Interviewer: What is the target, and where does the binder meet it?

Designer: It is L-dopachrome isomerase, or possibly one domain of it. The site is mostly loops, with the ends of helices and a little strand. The binder is a 75-residue miniprotein that lays two helices against it. Every structure and outcome here is a computational prediction, and none comes from an experiment.

Interviewer: The target sequence is MPFINSKISTSLTEAQETEIKTRLGQAIQTIPGKSESWLMVGFEPDYKLYFRGSNAEPIAMVEVSVYGSENPSAFSKLTGQICDIFKDVLGIAPDHVYVKYQAVSNWGWNGDNF

The starting binder is HHKKTLEEYLQEFREIFQAVVDSIKEFLGMLRTAYRKGEGPEVYLQLIKDFIGQLQNIFRHLYDLMKEFERFLRN

Predicted complex (target, then binder):
């Protein structure tokens, strides 16, 4: 059960949003046992972000939540893929992208927890 | 360019095992919810298909890791 939320300092066109969603769906498979079938993707464009005291360049804060266990090796690989997606689709430099991970033991779906 | 150590390989194998455990917990949770809601057979079949897909993904990662580890042992 994965959730990826992207806080992005720029606007998104519908085409950009769709392309990122599609590539994130492919990338989530890097985490063993995760797939697009249970992936939720969220976008918060036009988000007021400052990095190193500046907003002169595009910025993204990407938050990845998963049900279950930490997987530092898979998370590291996914970070590279997320940075590539944001560079290719939005022109955001990798050094202006944070990716944060949280593995959680309590996850609800359809009125119950796992 | 970082070469993995033996301990890093052992940790990746451990992460694969944890992914299996997590997938089983998800599947059992989904079955429990489907039962409580009185879902029909079509829902159960989709949940089984999703679980099989998760296991296939995990085993693909395991296979790739085993091949990488074999190369490590040869060097």
């Amino acid at each position: 059960m994965p959730f990826i939320n992207s806080k992005i300092s720029t606007s998104l066109t519908e085409a950009q949003e769709t392309e990122i969603k599609t590539r994130l769906g492919q990338a989530i498979q890097t985490i063993p046992g995760k797939s697009e079938s249970w992936l939720m993707v969220g976008f918060e464009p036009d988000y007021k972000l400052y990095f190193r005291g500046s907003n002169a360049e595009p910025i993204a804060m990407v938050e990845v939540s998963v049900y279950g266990s930490e997987n530092p090796s898979a998370f590291s690989k996914l970070t590279g893929q997320i940075c590539d997606i944001f560079k290719d689709v939005l022109g955001i430099a990798p050094d202006h992208v944070y990716v944060k991970y949280q593995a959680v033991s309590n996850w609800g779906w359809n009125g119950d927890n796992f | 360019h970082h070469k993995k150590t033996l301990e890093e390989y052992l940790q990746e194998f451990r992460e694969i095992f944890q992914a299996v455990v997590d997938s089983i917990k998800e599947f059992l949770g989904m079955l429990r919810t489907a039962y409580r809601k009185g879902e029909g057979p079509e829902v159960y079949l989709q949940l089984i298909k999703d679980f099989i897909g998760q296991l296939q993904n995990i085993f693909r990662h395991l296979y790739d890791l085993m091949k990488e580890f074999e190369r490590f042992l040869r060097n």

How do they fit together?

Designer: The binder's first helix runs from target S73 and S69, past M1 and Y67, to W38 and the loop from W109 to F114. Its second helix lies along the target stretch from Q29 to G33. Each design mutates the current lead, which at first is this starting binder.

Interviewer: With E15Q, would the binder hold the target more firmly?

Designer: No, it is predicted to hold about as firmly, so the lead stays. On the first helix, binder E15 rests against target N71 and hydrogen-bonds to S73. Glutamine keeps only the N71 contact, which suggests that the charge and that bond are dispensable.

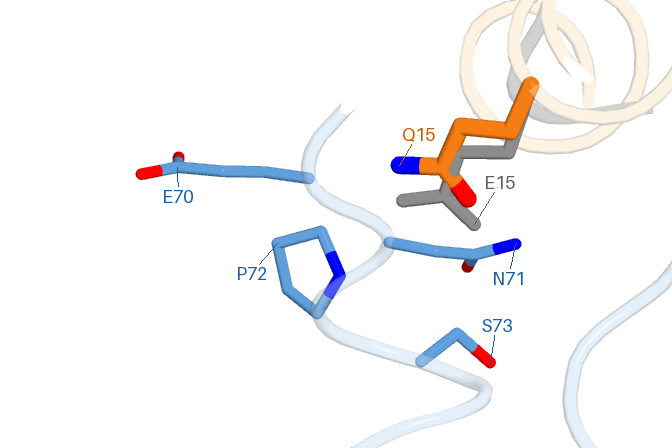
E15Q near target N71 and S73, with the old side chain gray, the new one orange and target residues blue. Throughout, dashed lines are the polar contacts of just the one model drawn; the text goes by what most predictions agree on, which may be fewer bonds.

Interviewer: Is M30L/T33N worth synthesizing for tighter binding?

Designer: Probably not; predicted binding is unchanged, and neither mutation is kept. Leucine touches the same target residues as methionine: M1, W38, W109 and F114. Asparagine at 33 retains threonine's hydrogen bond to target D112 and adds bonds to N110, while binder K37 loses its bond to N110. That may be an even trade.

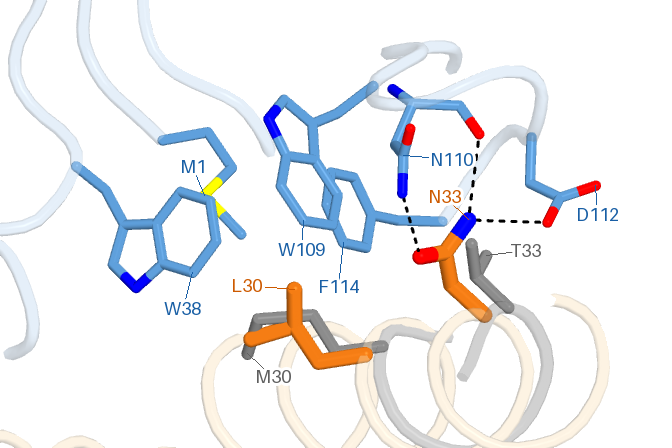
M30L/T33N among target M1, W38, W109, N110, D112 and F114.

Interviewer: How does K25V/R36Y/H61Q compare with the current lead?

Designer: It falls short in predicted affinity. Valine hardly reaches target Y67, where lysine lay. Tyrosine gives up arginine's salt bridge to target D112 and its bond to the N110 backbone, although binder R32 now pairs with D112. On the second helix, glutamine at 61 loses histidine's contact with target T30. Any of these losses could contribute.

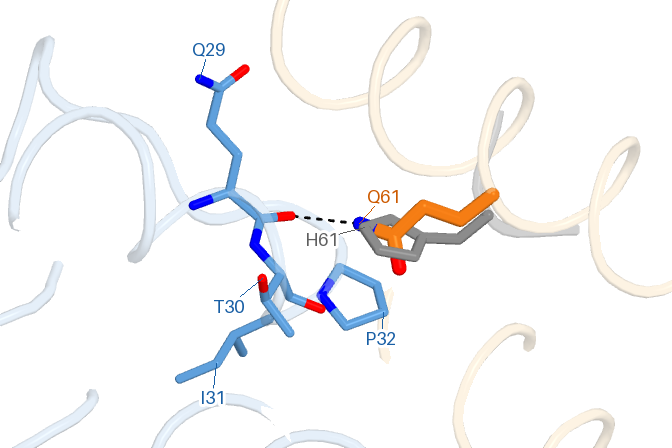
H61Q beside target Q29, T30 and P32.

Interviewer: Would I16Q/E26F bind better or worse?

Designer: Far worse, by prediction, and the binder cannot be placed reliably. In the lead, I16 sits against target P32, while E26 forms a salt bridge with K34, bonds to the M1 backbone and touches Y67. Phenylalanine cannot supply those polar interactions, and glutamine is less suited to a nonpolar contact, but this design cannot separate the effects.

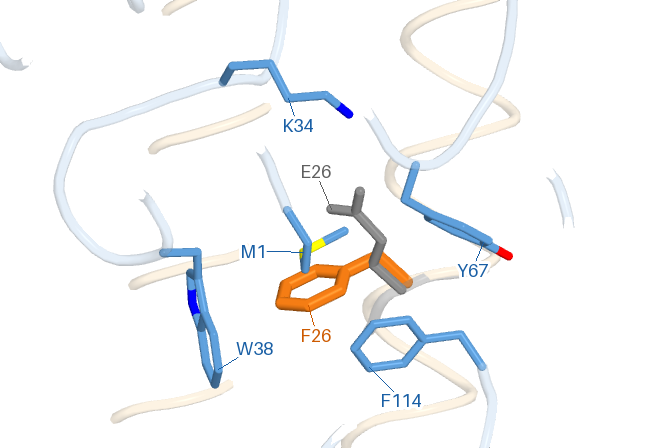
E26F with target M1, K34 and Y67.

Interviewer: Does T33H/R36K/R71E damage the interface?

Designer: Yes, predicted binding suffers. Histidine bonds to the backbone of target W109 and N113 but loses threonine's bond to D112. Lysine keeps the D112 salt bridge without arginine's bond to the N110 backbone. Binder position 71 has no lasting target contact either way. Binder M30 also leaves target W109, so the bulkier histidine may shift the fit.

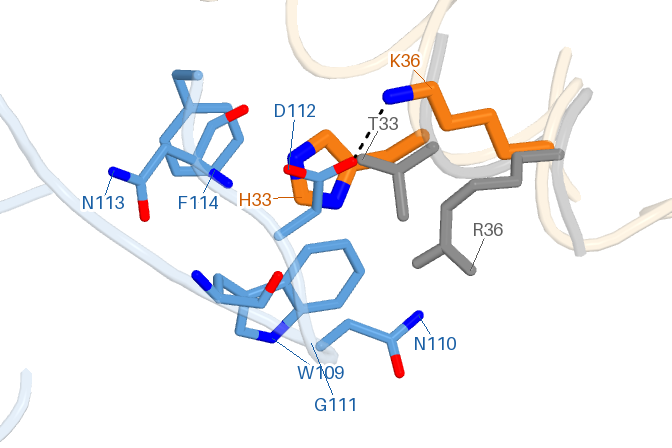
T33H/R36K along the target loop from W109 to F114.

Interviewer: Would E26N/Q54L/N57D give a firmer hold?

Designer: No, the predicted hold is far weaker, with no dependable placement of the binder. Asparagine removes the charge that pairs with target K34. In the lead, Q54 bonds to the backbone of target G33, and N57 to that of Q29 and G33. Leucine's side chain cannot hydrogen-bond, and aspartate cannot donate to backbone carbonyls, so several anchors may go at once.

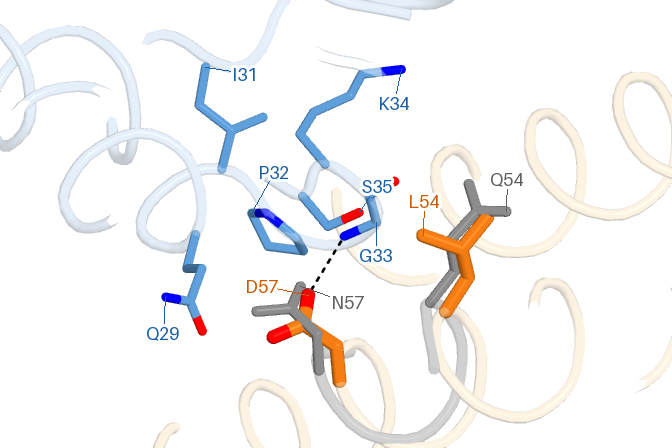
Q54L/N57D facing target Q29, G33 and K34.

Interviewer: Is Q18R/R36K/H61Q worth making?

Designer: No, it is expected to bind worse. Arginine at 18 touches target S69 as glutamine did. Lysine at 36 keeps the D112 salt bridge but drops the N110 backbone bond, and glutamine at 61 trades packing against target T30 for a backbone bond. Binder T33 and K37 lose their bonds to D112 and N110, so a looser grip on that loop is plausible.

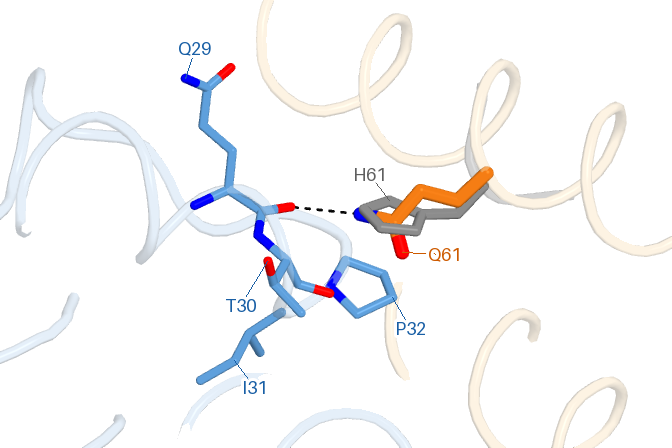
H61Q next to target Q29, T30 and P32.

Interviewer: How does S23L/T33N compare?

Designer: It outperforms the current lead in the predictions and replaces it. Asparagine again bonds to target N110 and D112, at the cost of binder K37's bond to N110. Leucine at 23, like serine, only grazes target G33. It might stabilize the first helix, since leucine favors helices, but the contacts do not explain the gain, and neither mutation appears alone.

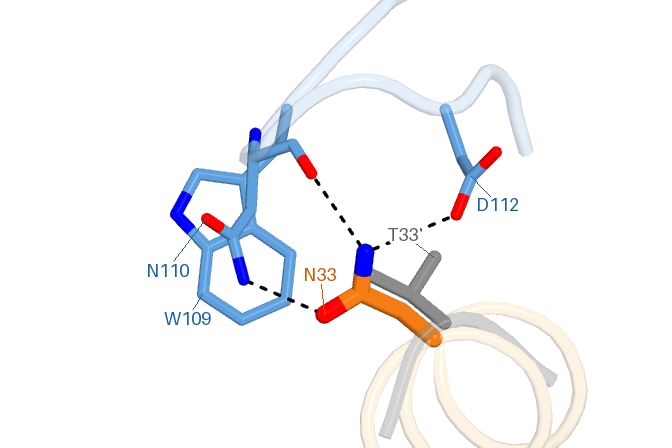
T33N with target W109, N110 and D112.

Interviewer: Would M30A bind better or worse?

Designer: Better, as modelled, and it joins the lead. Methionine lies against target M1, W38 and F114, whereas alanine just brushes W38 and F114. Binder N33 swaps its D112 bond for one to the W109 backbone. A small side chain may let the helix settle more comfortably against these aromatic residues, even with less direct contact.

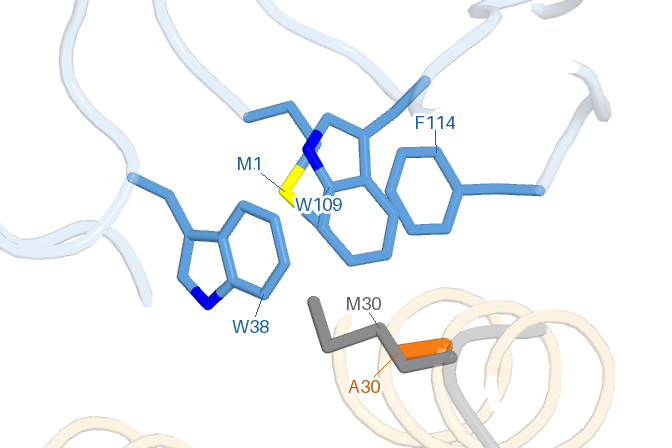
M30A among target M1, W38, W109 and F114.

Interviewer: Does V21Y/D22E/F59L damage the interface?

Designer: Yes, predicted binding suffers badly. Glutamate at 22 keeps aspartate's contact with target G68 and its bonds to S69, though binder Q18 loses its bond to S69. Positions 21 and 59 make no consistent target contact before or after. Changing their bulk might disturb the binder's own packing, which target contacts would not reveal.

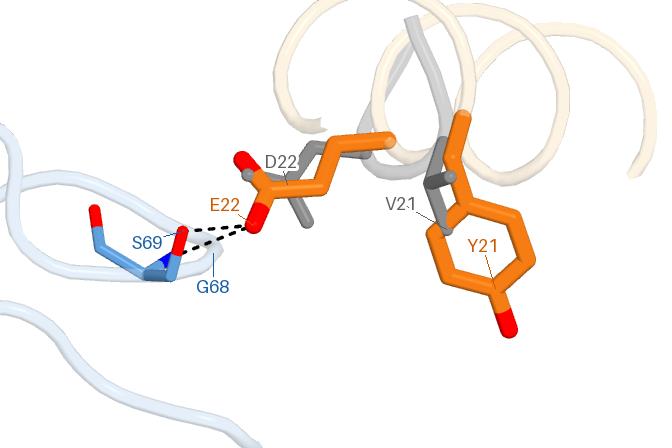
V21Y/D22E near target G68 and S69.

Interviewer: Would D22E alone hold more firmly?

Designer: No, less firmly in the model, though the drop is smaller than with the triple mutation. The bonds to target S69 survive, the side chain now also presses against S69, and binder Q18 again loses its bond there. Glutamate's extra carbon probably makes it an awkward fit so close to the target backbone.

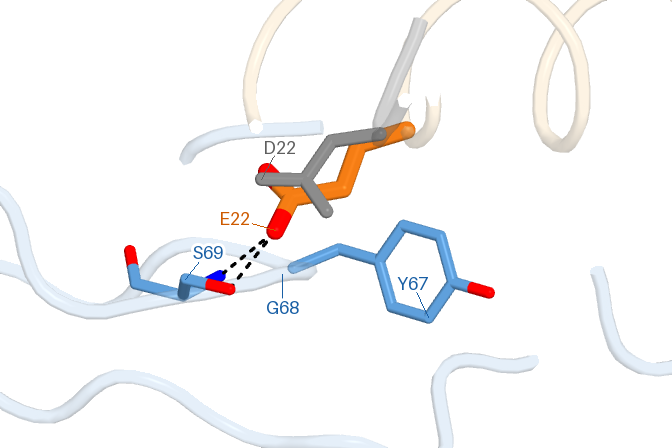
D22E beside target Y67, G68 and S69.

Interviewer: Is N33R/R36H worth synthesizing?

Designer: No, its predicted binding is worse. Arginine at 33 keeps the bond to the target W109 backbone and extends to N110, D112, N113 and F114. Histidine at 36 loses the D112 salt bridge and finds no stable partner. The wider reach at 33 may fail to repay that loss, or may itself crowd the loop.

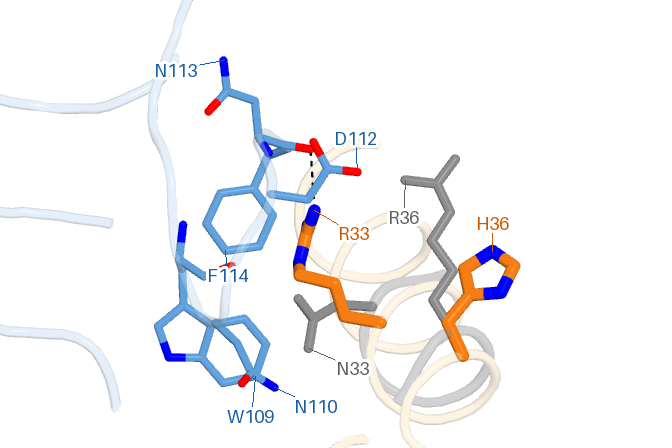
N33R/R36H with target W109, N110, D112, N113 and F114.

Interviewer: How does E15L/I16E/Q54A compare with the current lead?

Designer: Its computed affinity falls short. Leucine keeps the target N71 contact without the S73 bond, a loss that E15Q tolerated. Glutamate at 16 puts a charge against nonpolar target P32, and alanine at 54 still touches G33 but cannot bond to its backbone. Those two look the likelier causes.

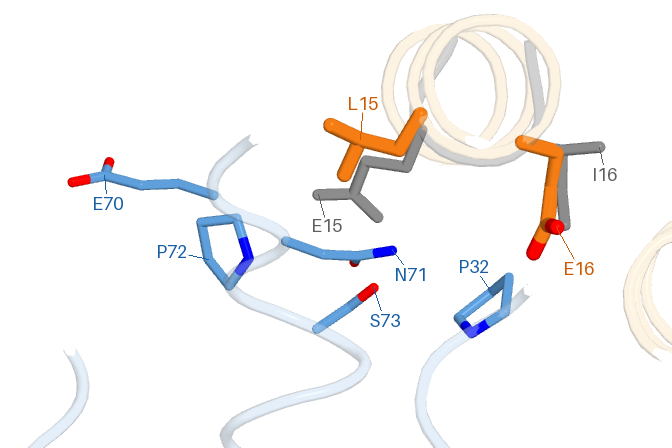
E15L/I16E near target P32, N71 and S73.

Interviewer: Would I16Q by itself bind better or worse?

Designer: Far worse, according to the prediction. Glutamine still touches target P32, and the only lost contact is binder N33's distant bond to the W109 backbone, so contacts hardly explain the size of the drop. I infer that position 16 needs nonpolar character, perhaps for the binder's own packing too. This mutation might also account for much of the I16Q/E26F result.

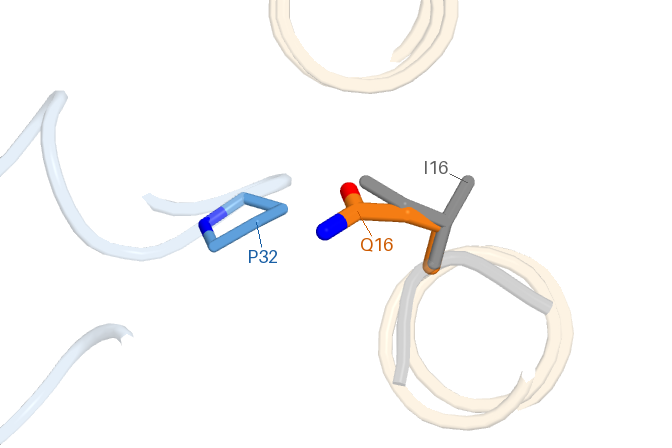
I16Q against target P32.

Interviewer: Does D22N damage the interface?

Designer: No, predicted binding holds, and the lead is unchanged. Asparagine keeps the target G68 contact and the S69 side-chain bond but loses the S69 backbone bond. Binder Q18 loses its S69 bond here too, so that loss alone is unlikely to explain D22E. Length seems to matter more than charge at 22.

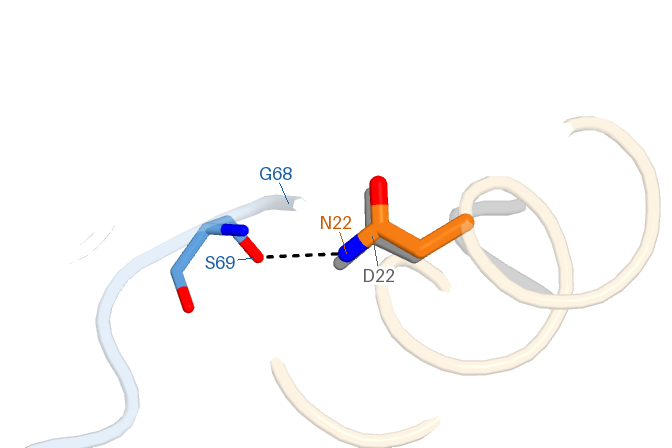
D22N with target G68 and S69.

Interviewer: Would E15K/E26N/N57S hold more firmly?

Designer: No, it is predicted to hold less firmly. Lysine at 15 exchanges the target S73 bond for one to the E70 backbone. Asparagine at 26 touches target M1 and F114 but loses Y67 and the K34 salt bridge. Serine at 57 loses the backbone bonds to Q29 and G33, and binder Q54 lets go of G33 too. Both helices appear less well anchored.

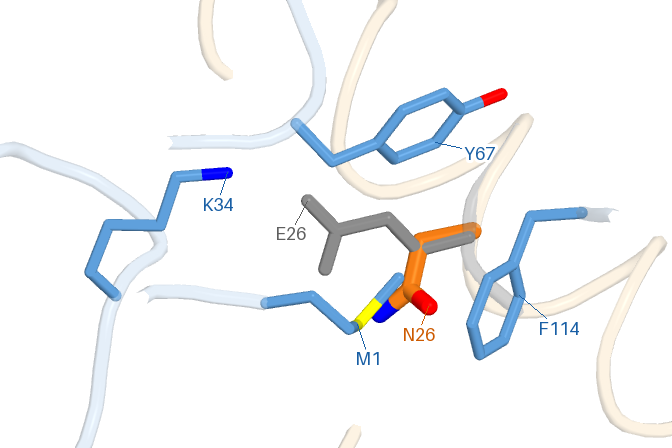
E26N among target M1, K34, Y67 and F114.

Interviewer: Is A19S/L47F/Q56F worth making?

Designer: Yes, predicted binding improves, and all three enter the lead. Serine at 19 touches target P32 as alanine did, and position 56 stays off the target. On the second helix, phenylalanine at 47 extends leucine's contact with target W38 to W109. Binder D50 gains a bond to target S37, Q54 reaches S35, and N33 switches back to D112. Aromatic packing is an appealing explanation, but no design isolates it.

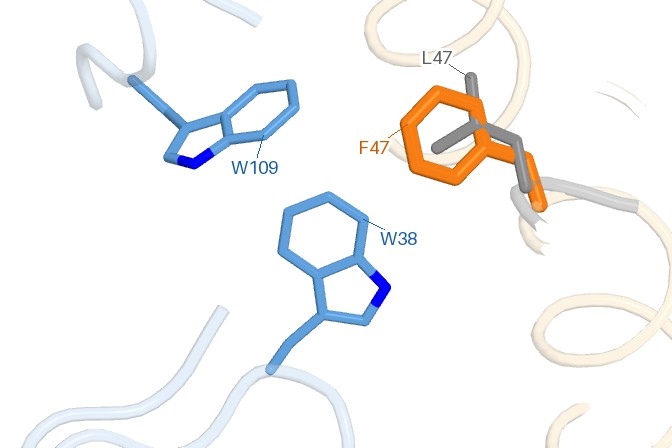
L47F beside target W38 and W109.

Interviewer: How does L23N/F47Y compare?

Designer: It falls short of the current lead in predicted affinity. Asparagine skims target G33 as leucine did, and tyrosine keeps both target tryptophans, so lost contacts do not explain it. Both mutations add polarity. Asparagine may weaken the helix, or tyrosine's hydroxyl may be costly to bury.

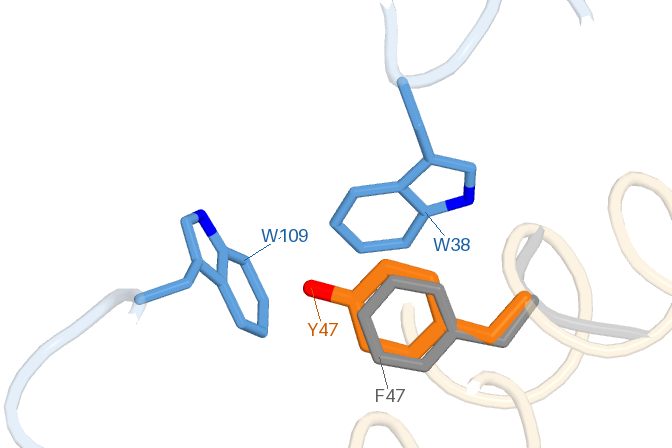
F47Y beside target W38 and W109.

Interviewer: Would E12K/D22N bind better or worse?

Designer: Neither; the prediction is about the same, so the lead stays. Lysine rests on target S73 as glutamate did, and asparagine again gives up the S69 backbone bond. Binder K4 is no longer near the like-charged target K77, with no net benefit apparent. This edge of the site seems tolerant of charge changes.

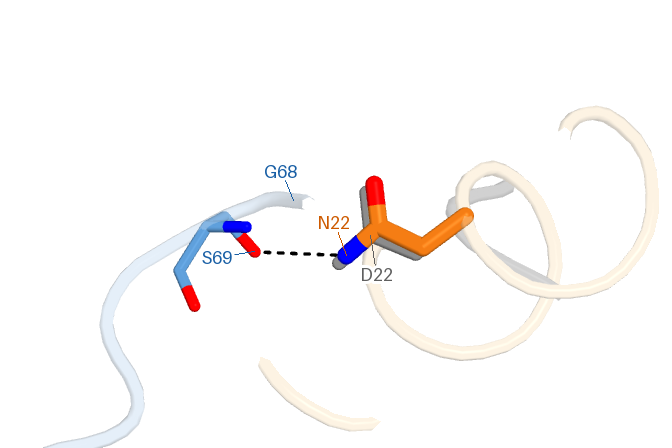
E12K/D22N, showing position 22 with target G68 and S69.

Interviewer: Which design is best overall?

Designer: The one carrying A19S/S23L/M30A/T33N/L47F/Q56F. It is predicted to bind far better than the start, with a confidently modelled interface.

Its sequence is HHKKTLEEYLQEFREIFQSVVDLIKEFLGALRNAYRKGEGPEVYLQFIKDFIGQLFNIFRHLYDLMKEFERFLRN

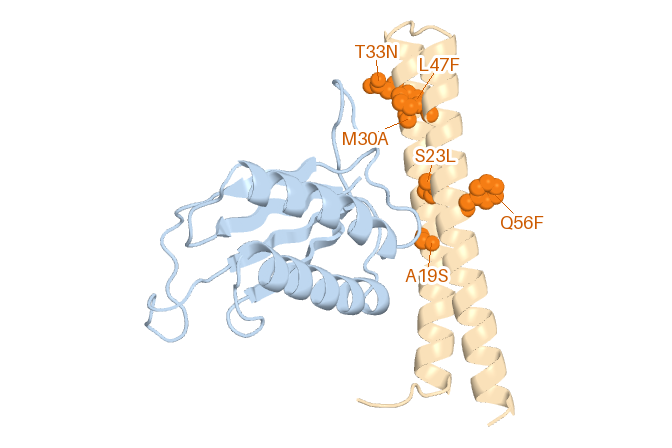
The final complex, with the target pale blue, the binder pale orange and side chains that differ from the start as orange spheres.

Interviewer: So what does this target want from a binder?

Designer: The predictions favor a nonpolar isoleucine at binder position 16, a short aspartate or asparagine at 22 facing target G68 and S69, and a small alanine at 30 beside target W38. Single mutations support those preferences and argue against glutamine at 16 or glutamate at 22.

The remaining evidence comes from combined mutations and is less certain. It favors keeping binder E26 paired with target K34, R36 paired with D112, and N33 bonded to the loop around N110. On the second helix, it favors Q54, N57 and H61 as hydrogen-bonding partners for the target backbone from Q29 to G33, and phenylalanine at 47 against target W38 and W109. Leucine at 23 belongs to the best design despite scarcely meeting the target.

Charge looks negotiable at binder positions 12 and 15. Avoid stripping the polar anchors, and be wary of changing residues such as binder V21 and F59 just because they miss the target. Adding bulk for more contact is no reliable route to better predicted binding here.